# Editing an antibody against ribosome hibernation promoting factor

The surface this antibody covers is a sheet of beta strands and the helix along its edge, a mix of aromatic, polar and charged side chains. It belongs to ribosome hibernation promoting factor from Pseudomonadota, and the binder is an Fv, a pair of heavy and light variable domains.

The target sequence, possibly one domain of the protein: MRVTISGHHVEVTDGLRAHISKKLRRVQRHCDTIDHIEFVLVVERTEHKAEANLHLAGADFFASETLSDMYPAIDSVIDKLDRQVTDHKRKQRTH

The starting design: VH: QVQLVQSGAEVKKPGSSVKVSCKASGYDFTGGLISWVRQAPGQGLEYLGIISPIDGTTNYNEKFKGRVTITADKSTSTAYMELSSLRSEDTAVYYCARLVFFVTPNNPRKDVWGQGTMVTVSS VL: DVVMTQSPLSLPVTLGQPASISCRSSQSLLHDDGTYRLYWFQQRPGQSPRRLIYEASNRVSGVPDRFSGSGSGTDFTLKISRVEAEDVGVYYCMQRLAVPPTFGQGTKLEIK

A model of the two together, with the target as the first chain:
Amino acid sequence: MRVTISGHHVEVTDGLRAHISKKLRRVQRHCDTIDHIEFVLVVERTEHKAEANLHLAGADFFASETLSDMYPAIDSVIDKLDRQVTDHKRKQRTH
Amino acid sequence: QVQLVQSGAEVKKPGSSVKVSCKASGYDFTGGLISWVRQAPGQGLEYLGIISPIDGTTNYNEKFKGRVTITADKSTSTAYMELSSLRSEDTAVYYCARLVFFVTPNNPRKDVWGQGTMVTVSS
Amino acid sequence: DVVMTQSPLSLPVTLGQPASISCRSSQSLLHDDGTYRLYWFQQRPGQSPRRLIYEASNRVSGVPDRFSGSGSGTDFTLKISRVEAEDVGVYYCMQRLAVPPTFGQGTKLEIK
């Protein structure tokens, strides 16, 4: 699984990368066929926007969140992606 | 065959709304992101927004100032784009597309475009 | 928004001759992962667009090898080594580094 992170008006620190990596372990346990997740992090004024695109064979997912703090915004995005991936896997198993 | 089939052409008055449908077939609708792009006559392409049909998550081009709403109906495998408060400059062909975010030589999934829907705004 | 500028806007070409289309962005399209987030699309008359090139230089599967992309930073080029009749249409570059994605104004390729 490849993870890329870009920031606009926000520094992508090693701590932020480590946080994302840690939170993504749960998503990866739910789906080991994830190919790529791309994060785009943007700060404008007081708004912290996190977006992520997730690619796996046969599907693409997207999540976005804007909050007053970047870490909660990232957590929300990862939780949304986890639910999307989990729902996708359940559909594939029942068919 | 993977297909996106859009609703037919529409003629609208300024101030009204238009809702364009985009019916998907030949793939798992919930696993493909649907983008909306428009093209005014003699102009280039312009991005409107995107939806993840599995849960309805969207992102919009801010330029449209809340005039655009994109939705998806999983039971009919159909995405919708609604543009409100229409102006004459909204006259365009509107496309839906499943655009693959991560394109690689090994990825069997390819871009799929709808046929386009002409929306004419005139008084 | 990132401005994408194409030249020429009109490109008449003799069949079998090469064609070259330029695209310039108002900022670098280099992503932190080392790729250029620049894409080329073709729109044949009366048809929907289709992607030809991804990440500046990679052909999409099924695109003829007479199409090639190159460039870096802010300057990108699409080349057609020998133009065929089916290549008539409008060509667009697009960036997907910054939100929103933006397109060039298009280059109309026609046979003279």

None of these binders has been made or tested; all structures and binding effects are predictions. Numbering runs sequentially along each chain.

At the start, the heavy chain's loops, CDR-H1, CDR-H2 and CDR-H3, gather around target Asp60, Phe61 and Phe62 and reach target Gln84 and Lys91 on the helix. The light chain's CDR-L1 meets target Arg2, Thr4 and Glu38. Each variant is built on and compared with the working design, the best so far, which is initially the starting design.

## Heavy Ser52 to Phe

Heavy Ser52, in CDR-H2, only grazes target Phe61, Phe62 and Gln84. Suppose you are thinking of ordering the Phe variant: does it bind better or worse than the working design?

Far worse, by prediction, and Ser stays. No reliable bound arrangement emerges. A ring might seem a natural partner for the target's phenylalanines, but there is probably no room for it.

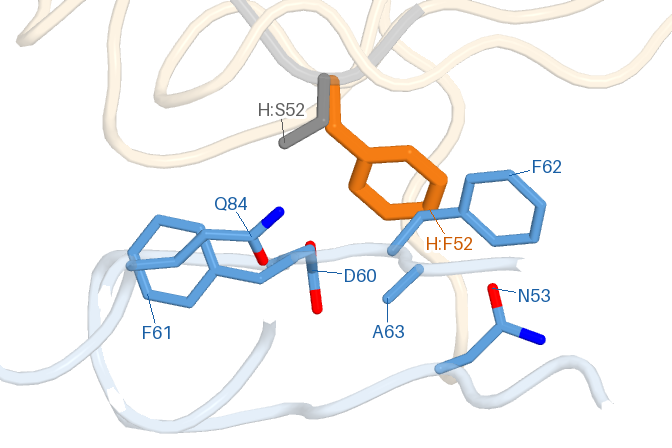
Heavy Ser52 to Phe is laid onto the earlier pose, with the old side chain gray, the new one orange, and target residues including Phe61, Phe62 and Gln84 blue. Only one of the repeated predictions is pictured each time, with dashes for its possible hydrogen bonds; a bond that most other predictions lack is treated as absent in the text.

## Heavy Asp28 to Gly

Heavy Asp28, in CDR-H1, brushes target His88. If we put Gly here, should we expect an improvement?

No, expect a steep decline, so the edit is dropped. The variant cannot be placed on the target with confidence. So faint a contact hardly explains this; Gly may make the loop too flexible.

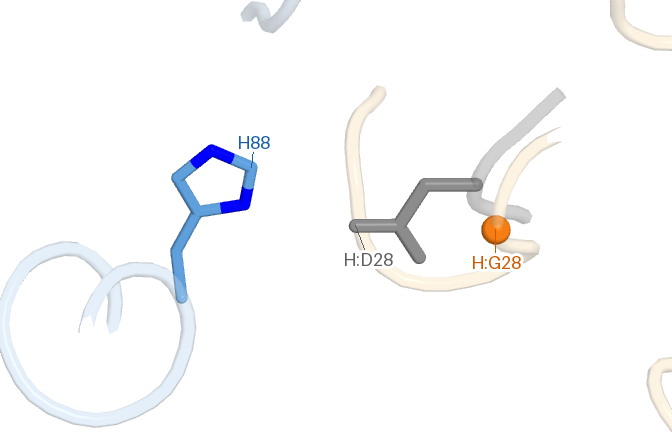
Heavy Asp28 to Gly is shown beside target His88.

## Heavy Ile54 to Pro

Heavy Ile54, in CDR-H2, rests against target Phe61 and Gln84, where strand meets helix. Will the target be held less tightly with Pro here?

Yes, less tightly in the prediction, and Ile is kept. How this variant would sit is uncertain. Pro restricts the backbone and has a shorter reach, either of which could spoil the fit.

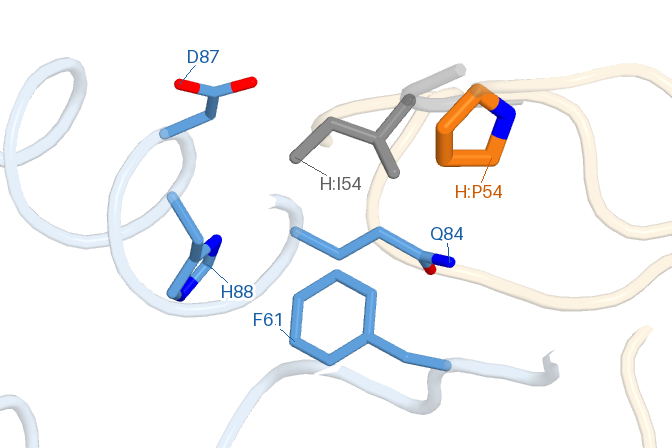
Heavy Ile54 to Pro appears with target Phe61, Gln84, Asp87 and His88.

## Heavy Ile54 to Ser

Ser puts a small polar group where heavy Ile54 meets target Phe61 and Gln84. Is binding up, down or flat?

Predicted binding is down, and the variant is set aside. Heavy Ser54 still lies against target Gln84 but loses target Phe61. Heavy Ser52 gains a hydrogen bond to target Gln84, apparently too little to repay the lost hydrophobic contact.

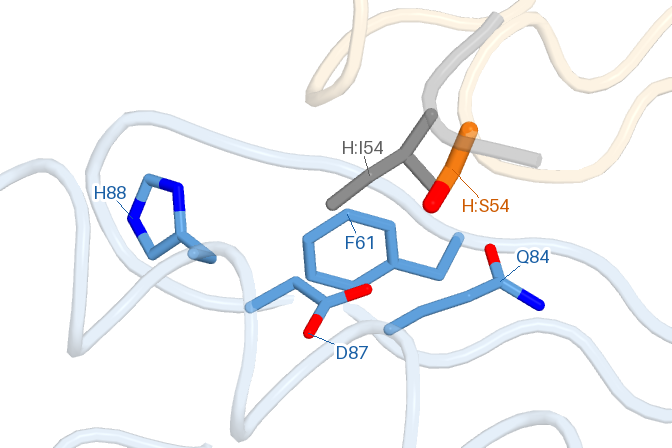
Heavy Ile54 to Ser is drawn near target Phe61, Gln84, Asp87 and His88.

## Heavy Ile54 to Leu

Leu matches the size and hydrophobicity that heavy Ile54 presents to target Phe61 and Gln84. Would this variant bind better or worse?

Worse; computed binding drops, and Ile remains. Leu touches the same target residues, so the contacts alone do not explain the loss. Ile branches closer to the backbone, which may give a snugger fit or a steadier loop.

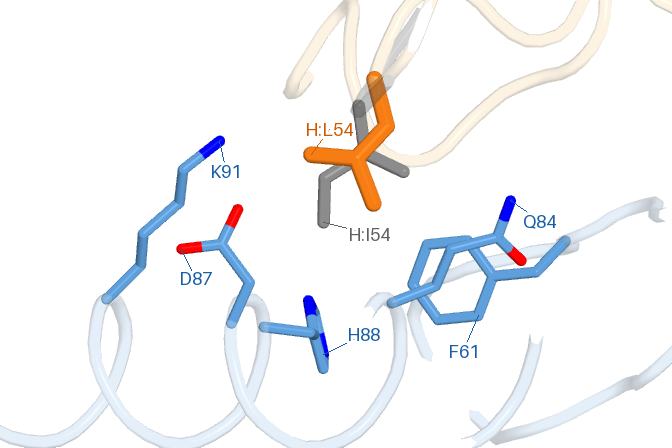
Heavy Ile54 to Leu is shown among target Phe61, Gln84, His88 and Lys91.

## Heavy Asn107 to Tyr

Heavy Asn107, in CDR-H3, makes only glancing contact with target His55. Should we expect Tyr to improve the binder?

No, expect no meaningful change, and the working design stands. Tyr settles against target His55 and Ala57, and heavy Phe102 picks up target Asn53. However, heavy Arg109 loses its packing with target Gly58, as does light Asp33 with target Thr4. The gains and losses may cancel.

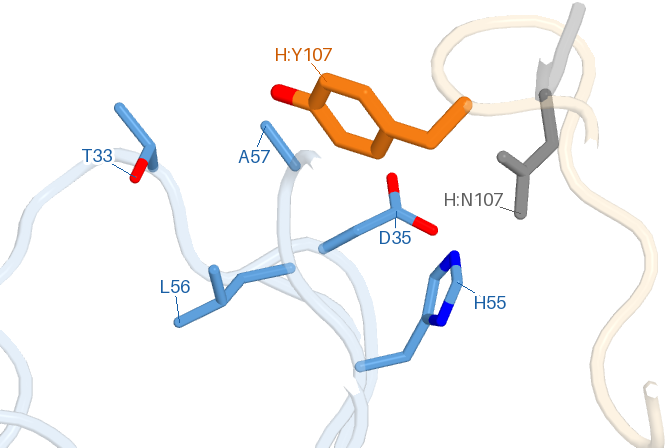
Heavy Asn107 to Tyr appears with target Asp35, His55, Leu56 and Ala57.

## Heavy Ser52 to Arg

Arg brings length and positive charge to the spot where heavy Ser52 skims target Phe61, Phe62 and Gln84. Will the target be bound less tightly?

Yes, predicted binding is much weaker, and the edit is discarded. No convincing complex is modelled. Crowding is a likely cause, and the charge may also sit poorly near target Lys80.

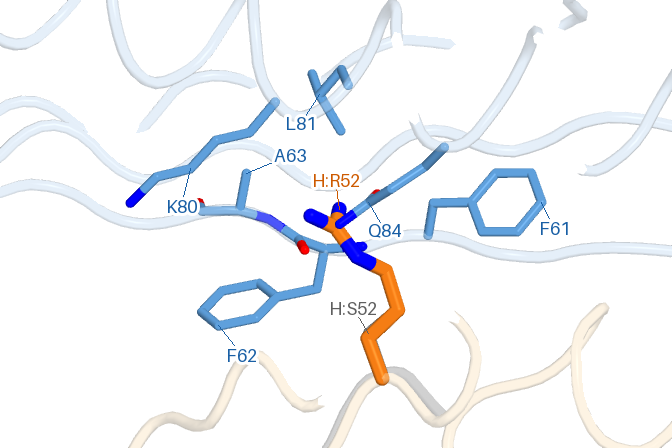
Heavy Ser52 to Arg is laid onto the earlier pose beside target Phe61, Phe62, Lys80 and Gln84.

## Heavy Ile54 to Asn

Asn is close in size to heavy Ile54 but offers target Phe61 and Gln84 an amide instead of a hydrocarbon. Does binding go up, go down or stay flat?

Sharply down, as computed, so Ile stays. The variant has no dependable placement. An amide is plausibly a poor cover for the aromatic ring and costly to remove from water.

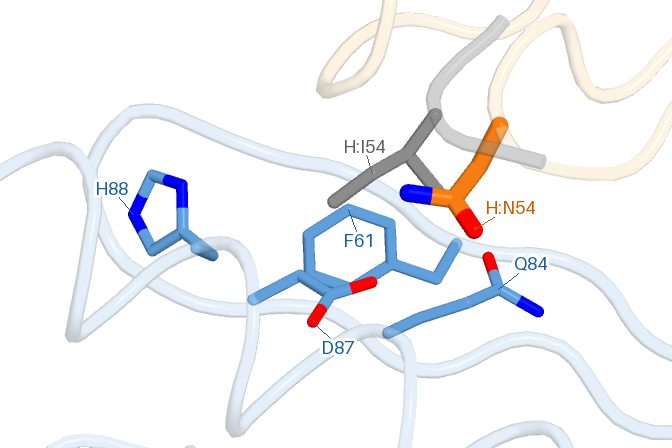
Heavy Ile54 to Asn is drawn with target Phe61, Gln84, Asp87 and His88.

## Heavy Phe101 to Tyr

Heavy Phe101, in CDR-H3, has no lasting contact with the target, and Tyr adds just a hydroxyl. If you ordered this variant, would it bind better or worse?

Worse, the prediction says, and Phe is retained. Tyr makes no consistent contact either, so the interface offers no explanation. Perhaps the ring supports the loop in a setting that disfavors a polar group.

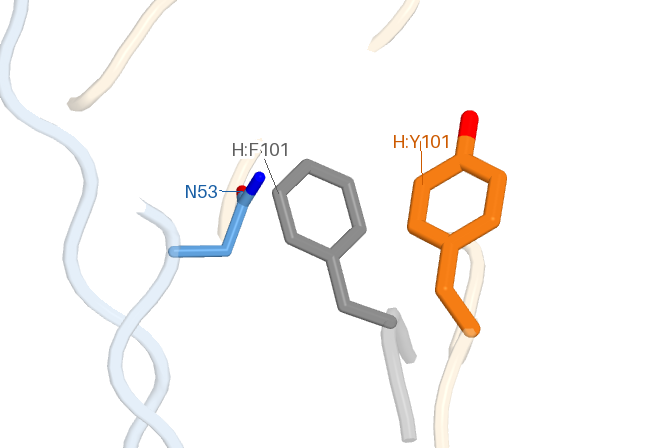
Heavy Phe101 to Tyr is shown with target Asn53.

## Heavy Leu33 to Ala

Heavy Leu33, in CDR-H1, lies across target Asp60, Phe61 and Phe62. If we trim it to Ala, should the binder improve?

No, expect a decline; Leu keeps its place. Ala scarcely reaches target Asp60 and Phe62. Heavy Ser52 gains a hydrogen bond to the backbone of target Phe62, and heavy Thr57 meets target Ser64, but these seem unable to replace Leu's broad nonpolar contact with the strand.

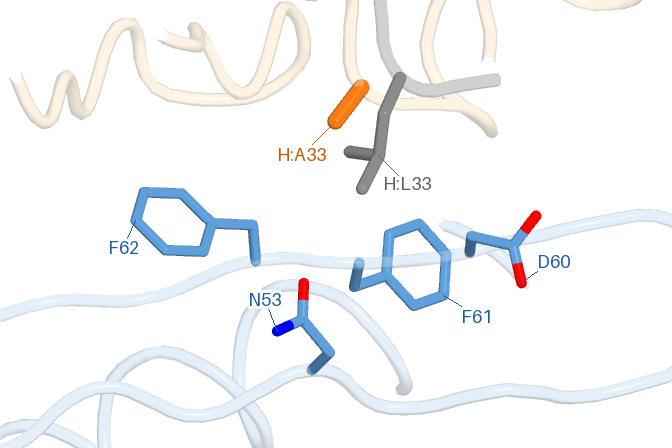
Heavy Leu33 to Ala appears beside target Asn53, Asp60, Phe61 and Phe62.

## Heavy Asn107 to Gly

Gly removes the side chain with which heavy Asn107 grazes target His55. Will the target be held less tightly?

No, about equally tightly by prediction, and the edit is not carried forward. Gly has no stable target contact, while heavy Arg109 trades packing against target Gly58 for a hydrogen bond to the backbone of target Leu56. With Tyr and Gly both tolerated, this side chain seems to contribute little.

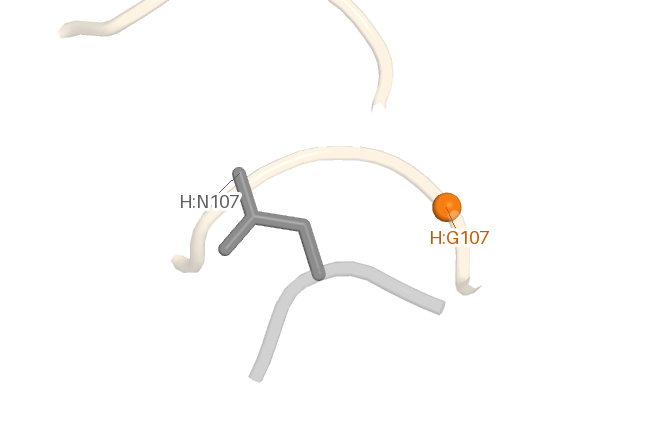
Heavy Asn107 to Gly is shown with the old binder laid onto the new pose and no target residue close enough to draw.

## Heavy Gly32 to Ser

Heavy Gly32, in CDR-H1, lightly touches target Asp60. With Ser here, is binding up, down or flat?

Flat, as modelled, so Gly remains. Ser touches target Asp60 just as lightly, suggesting that a small side chain fits but finds no useful partner.

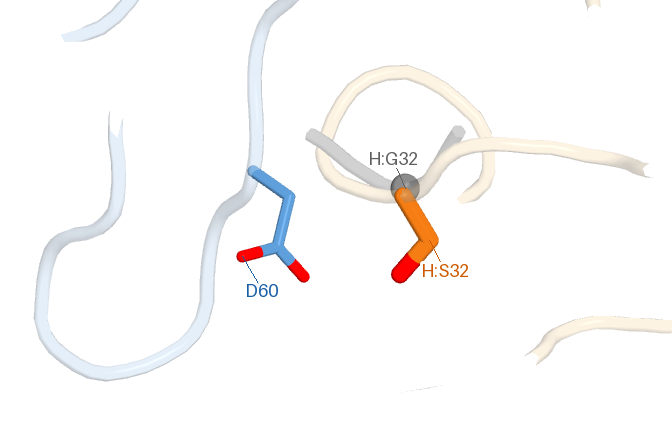
Heavy Gly32 to Ser is drawn next to target Asp60.

## Heavy Gly31 to Tyr

Heavy Gly31, also in CDR-H1, forms a backbone-to-backbone hydrogen bond with target Asp60. Would a Tyr variant bind better or worse than the working design?

Much worse in the prediction, and it is left behind. No trustworthy binding pose is found. A backbone bond requires a close approach, which a bulky ring could block; the loop may also need a conformation that Gly adopts most easily.

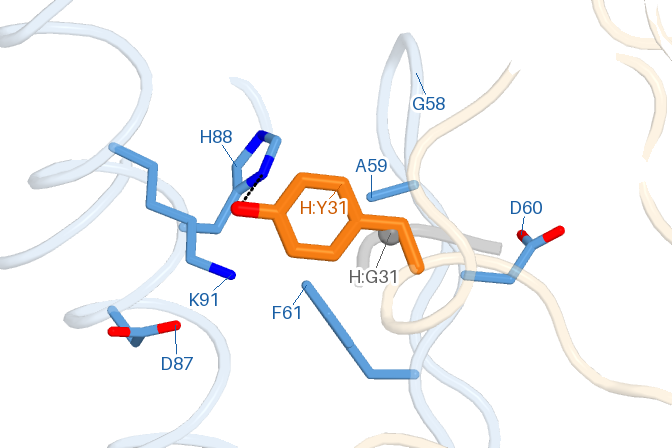
Heavy Gly31 to Tyr appears among target Ala59, Asp60, Phe61, His88 and Lys91.

## Heavy Ile54 to Arg

Arg places a long, charged side chain where heavy Ile54 presses on target Phe61 and Gln84. Should we expect it to help?

No, expect a large decline, and Ile is kept. The modelled complex is too uncertain to read contacts from. Although target Asp87 is nearby, Arg probably cannot reproduce Ile's compact nonpolar fit.

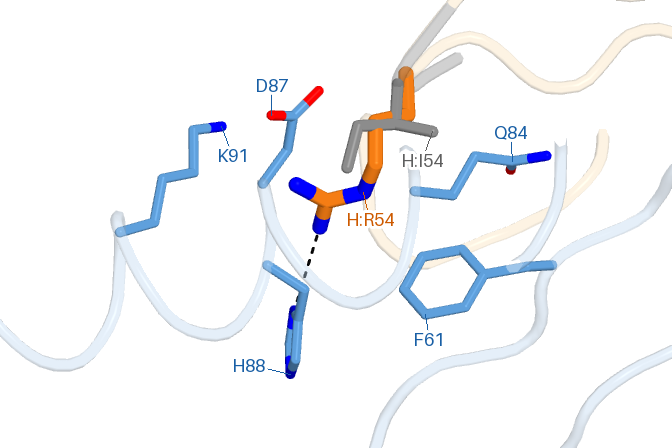
Heavy Ile54 to Arg is shown with target Phe61, Gln84, Asp87, His88 and Lys91.

## Heavy Thr57 to Glu

Heavy Thr57, in CDR-H2, leans on target Phe62. Will the target be bound less tightly with the longer, negatively charged Glu?

No, far more tightly, by prediction, and this variant becomes the working design. Heavy Glu57 lies against target Ala63 and Lys80 and forms a salt bridge with that lysine. The gain likely comes from reaching a complementary charge on the helix that the short, neutral Thr leaves unused.

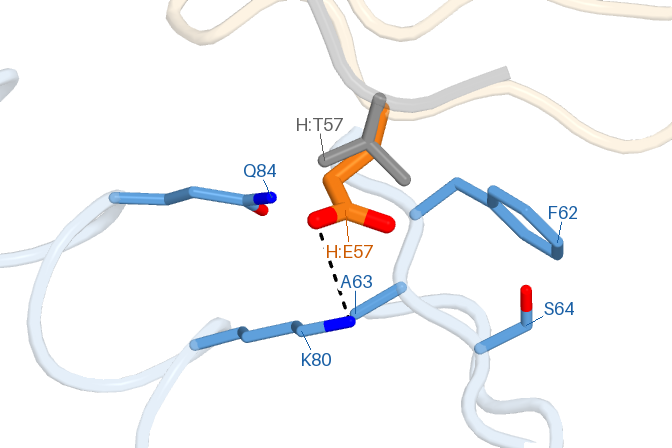
Heavy Thr57 to Glu is drawn with target Phe62, Ala63, Ser64, Lys80 and Gln84.

## Heavy Ser52 to Asn

In the working design, now carrying heavy Glu57, heavy Ser52 sits against target Phe62. Is binding up, down or flat with the modestly larger Asn?

Far down, as predicted, so Ser stays. The variant finds no credible position on the target. Aromatic, charged and neutral polar replacements all fare badly here, which points to size as the shared problem.

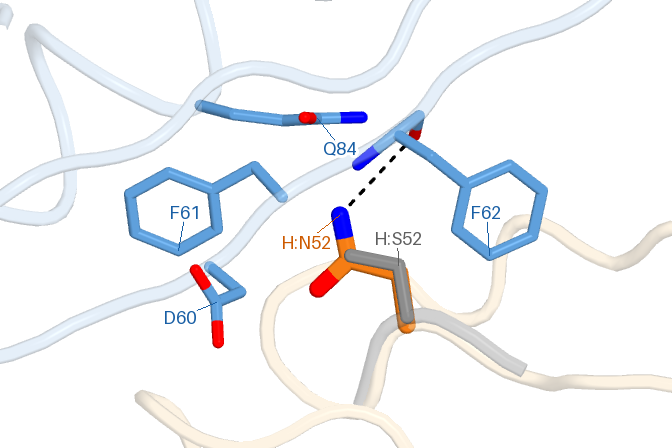
Heavy Ser52 to Asn appears near target Asp60, Phe61, Phe62 and Gln84.

## Light His31 to Gln

Light His31, in CDR-L1, rests on target Thr4 in the working design. If you ordered the Gln variant, would it bind better or worse?

Better; predicted binding improves, and the edit joins the working design. Light Gln31 keeps the contact with target Thr4, and the gains appear elsewhere. Light Asp32 now meets target Thr4 and hydrogen-bonds to the backbone of target Ile5, while heavy Glu57 bonds to the backbone of target Ser64. Swapping a rigid ring for a flexible amide may let the loop settle along the strand.

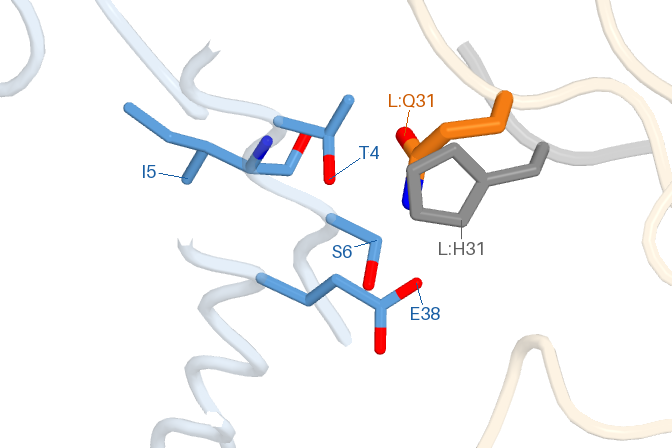
Light His31 to Gln is shown with target Thr4, Ile5, Ser6 and Glu38.

## Heavy Thr57 to Glu with light His31 to Gln

The best design overall carries these two edits and is predicted to bind far better than the start, with a confidently modelled interface.

Its sequence: VH: QVQLVQSGAEVKKPGSSVKVSCKASGYDFTGGLISWVRQAPGQGLEYLGIISPIDGETNYNEKFKGRVTITADKSTSTAYMELSSLRSEDTAVYYCARLVFFVTPNNPRKDVWGQGTMVTVSS VL: DVVMTQSPLSLPVTLGQPASISCRSSQSLLQDDGTYRLYWFQQRPGQSPRRLIYEASNRVSGVPDRFSGSGSGTDFTLKISRVEAEDVGVYYCMQRLAVPPTFGQGTKLEIK

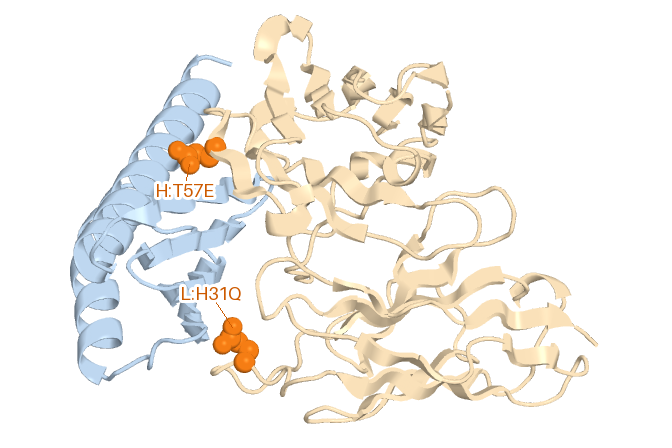
The whole complex shows the target in pale blue and the binder in pale orange, with heavy Glu57 and light Gln31 as orange spheres.

## What this target wants from a binder

The predictions favor a close nonpolar fit around target Phe61 and Phe62, supplied by heavy Leu33 and Ile54; even Leu is a poorer substitute for that Ile. Beside them they favor small residues, heavy Gly31 and Ser52, which hydrogen-bond to the target's backbone in the final model.

Around this core, they favor complementary charges, most clearly heavy Glu57 facing target Lys80. The final model also pairs heavy Arg109 with target Asp60, light Arg37 and Arg96 with target Glu38, and light Asp32 with target Arg17, though no variant edits those positions. Over target Thr4, light Gln31 is preferred to His.

The predictions argue against adding bulk at heavy Gly31 or Ser52, shortening heavy Leu33, or replacing heavy Ile54. They also caution against treating a residue with little target contact as free to change. Heavy Gly32 and Asn107 tolerate the edits tried, but heavy Asp28 to Gly and heavy Phe101 to Tyr both cost predicted binding.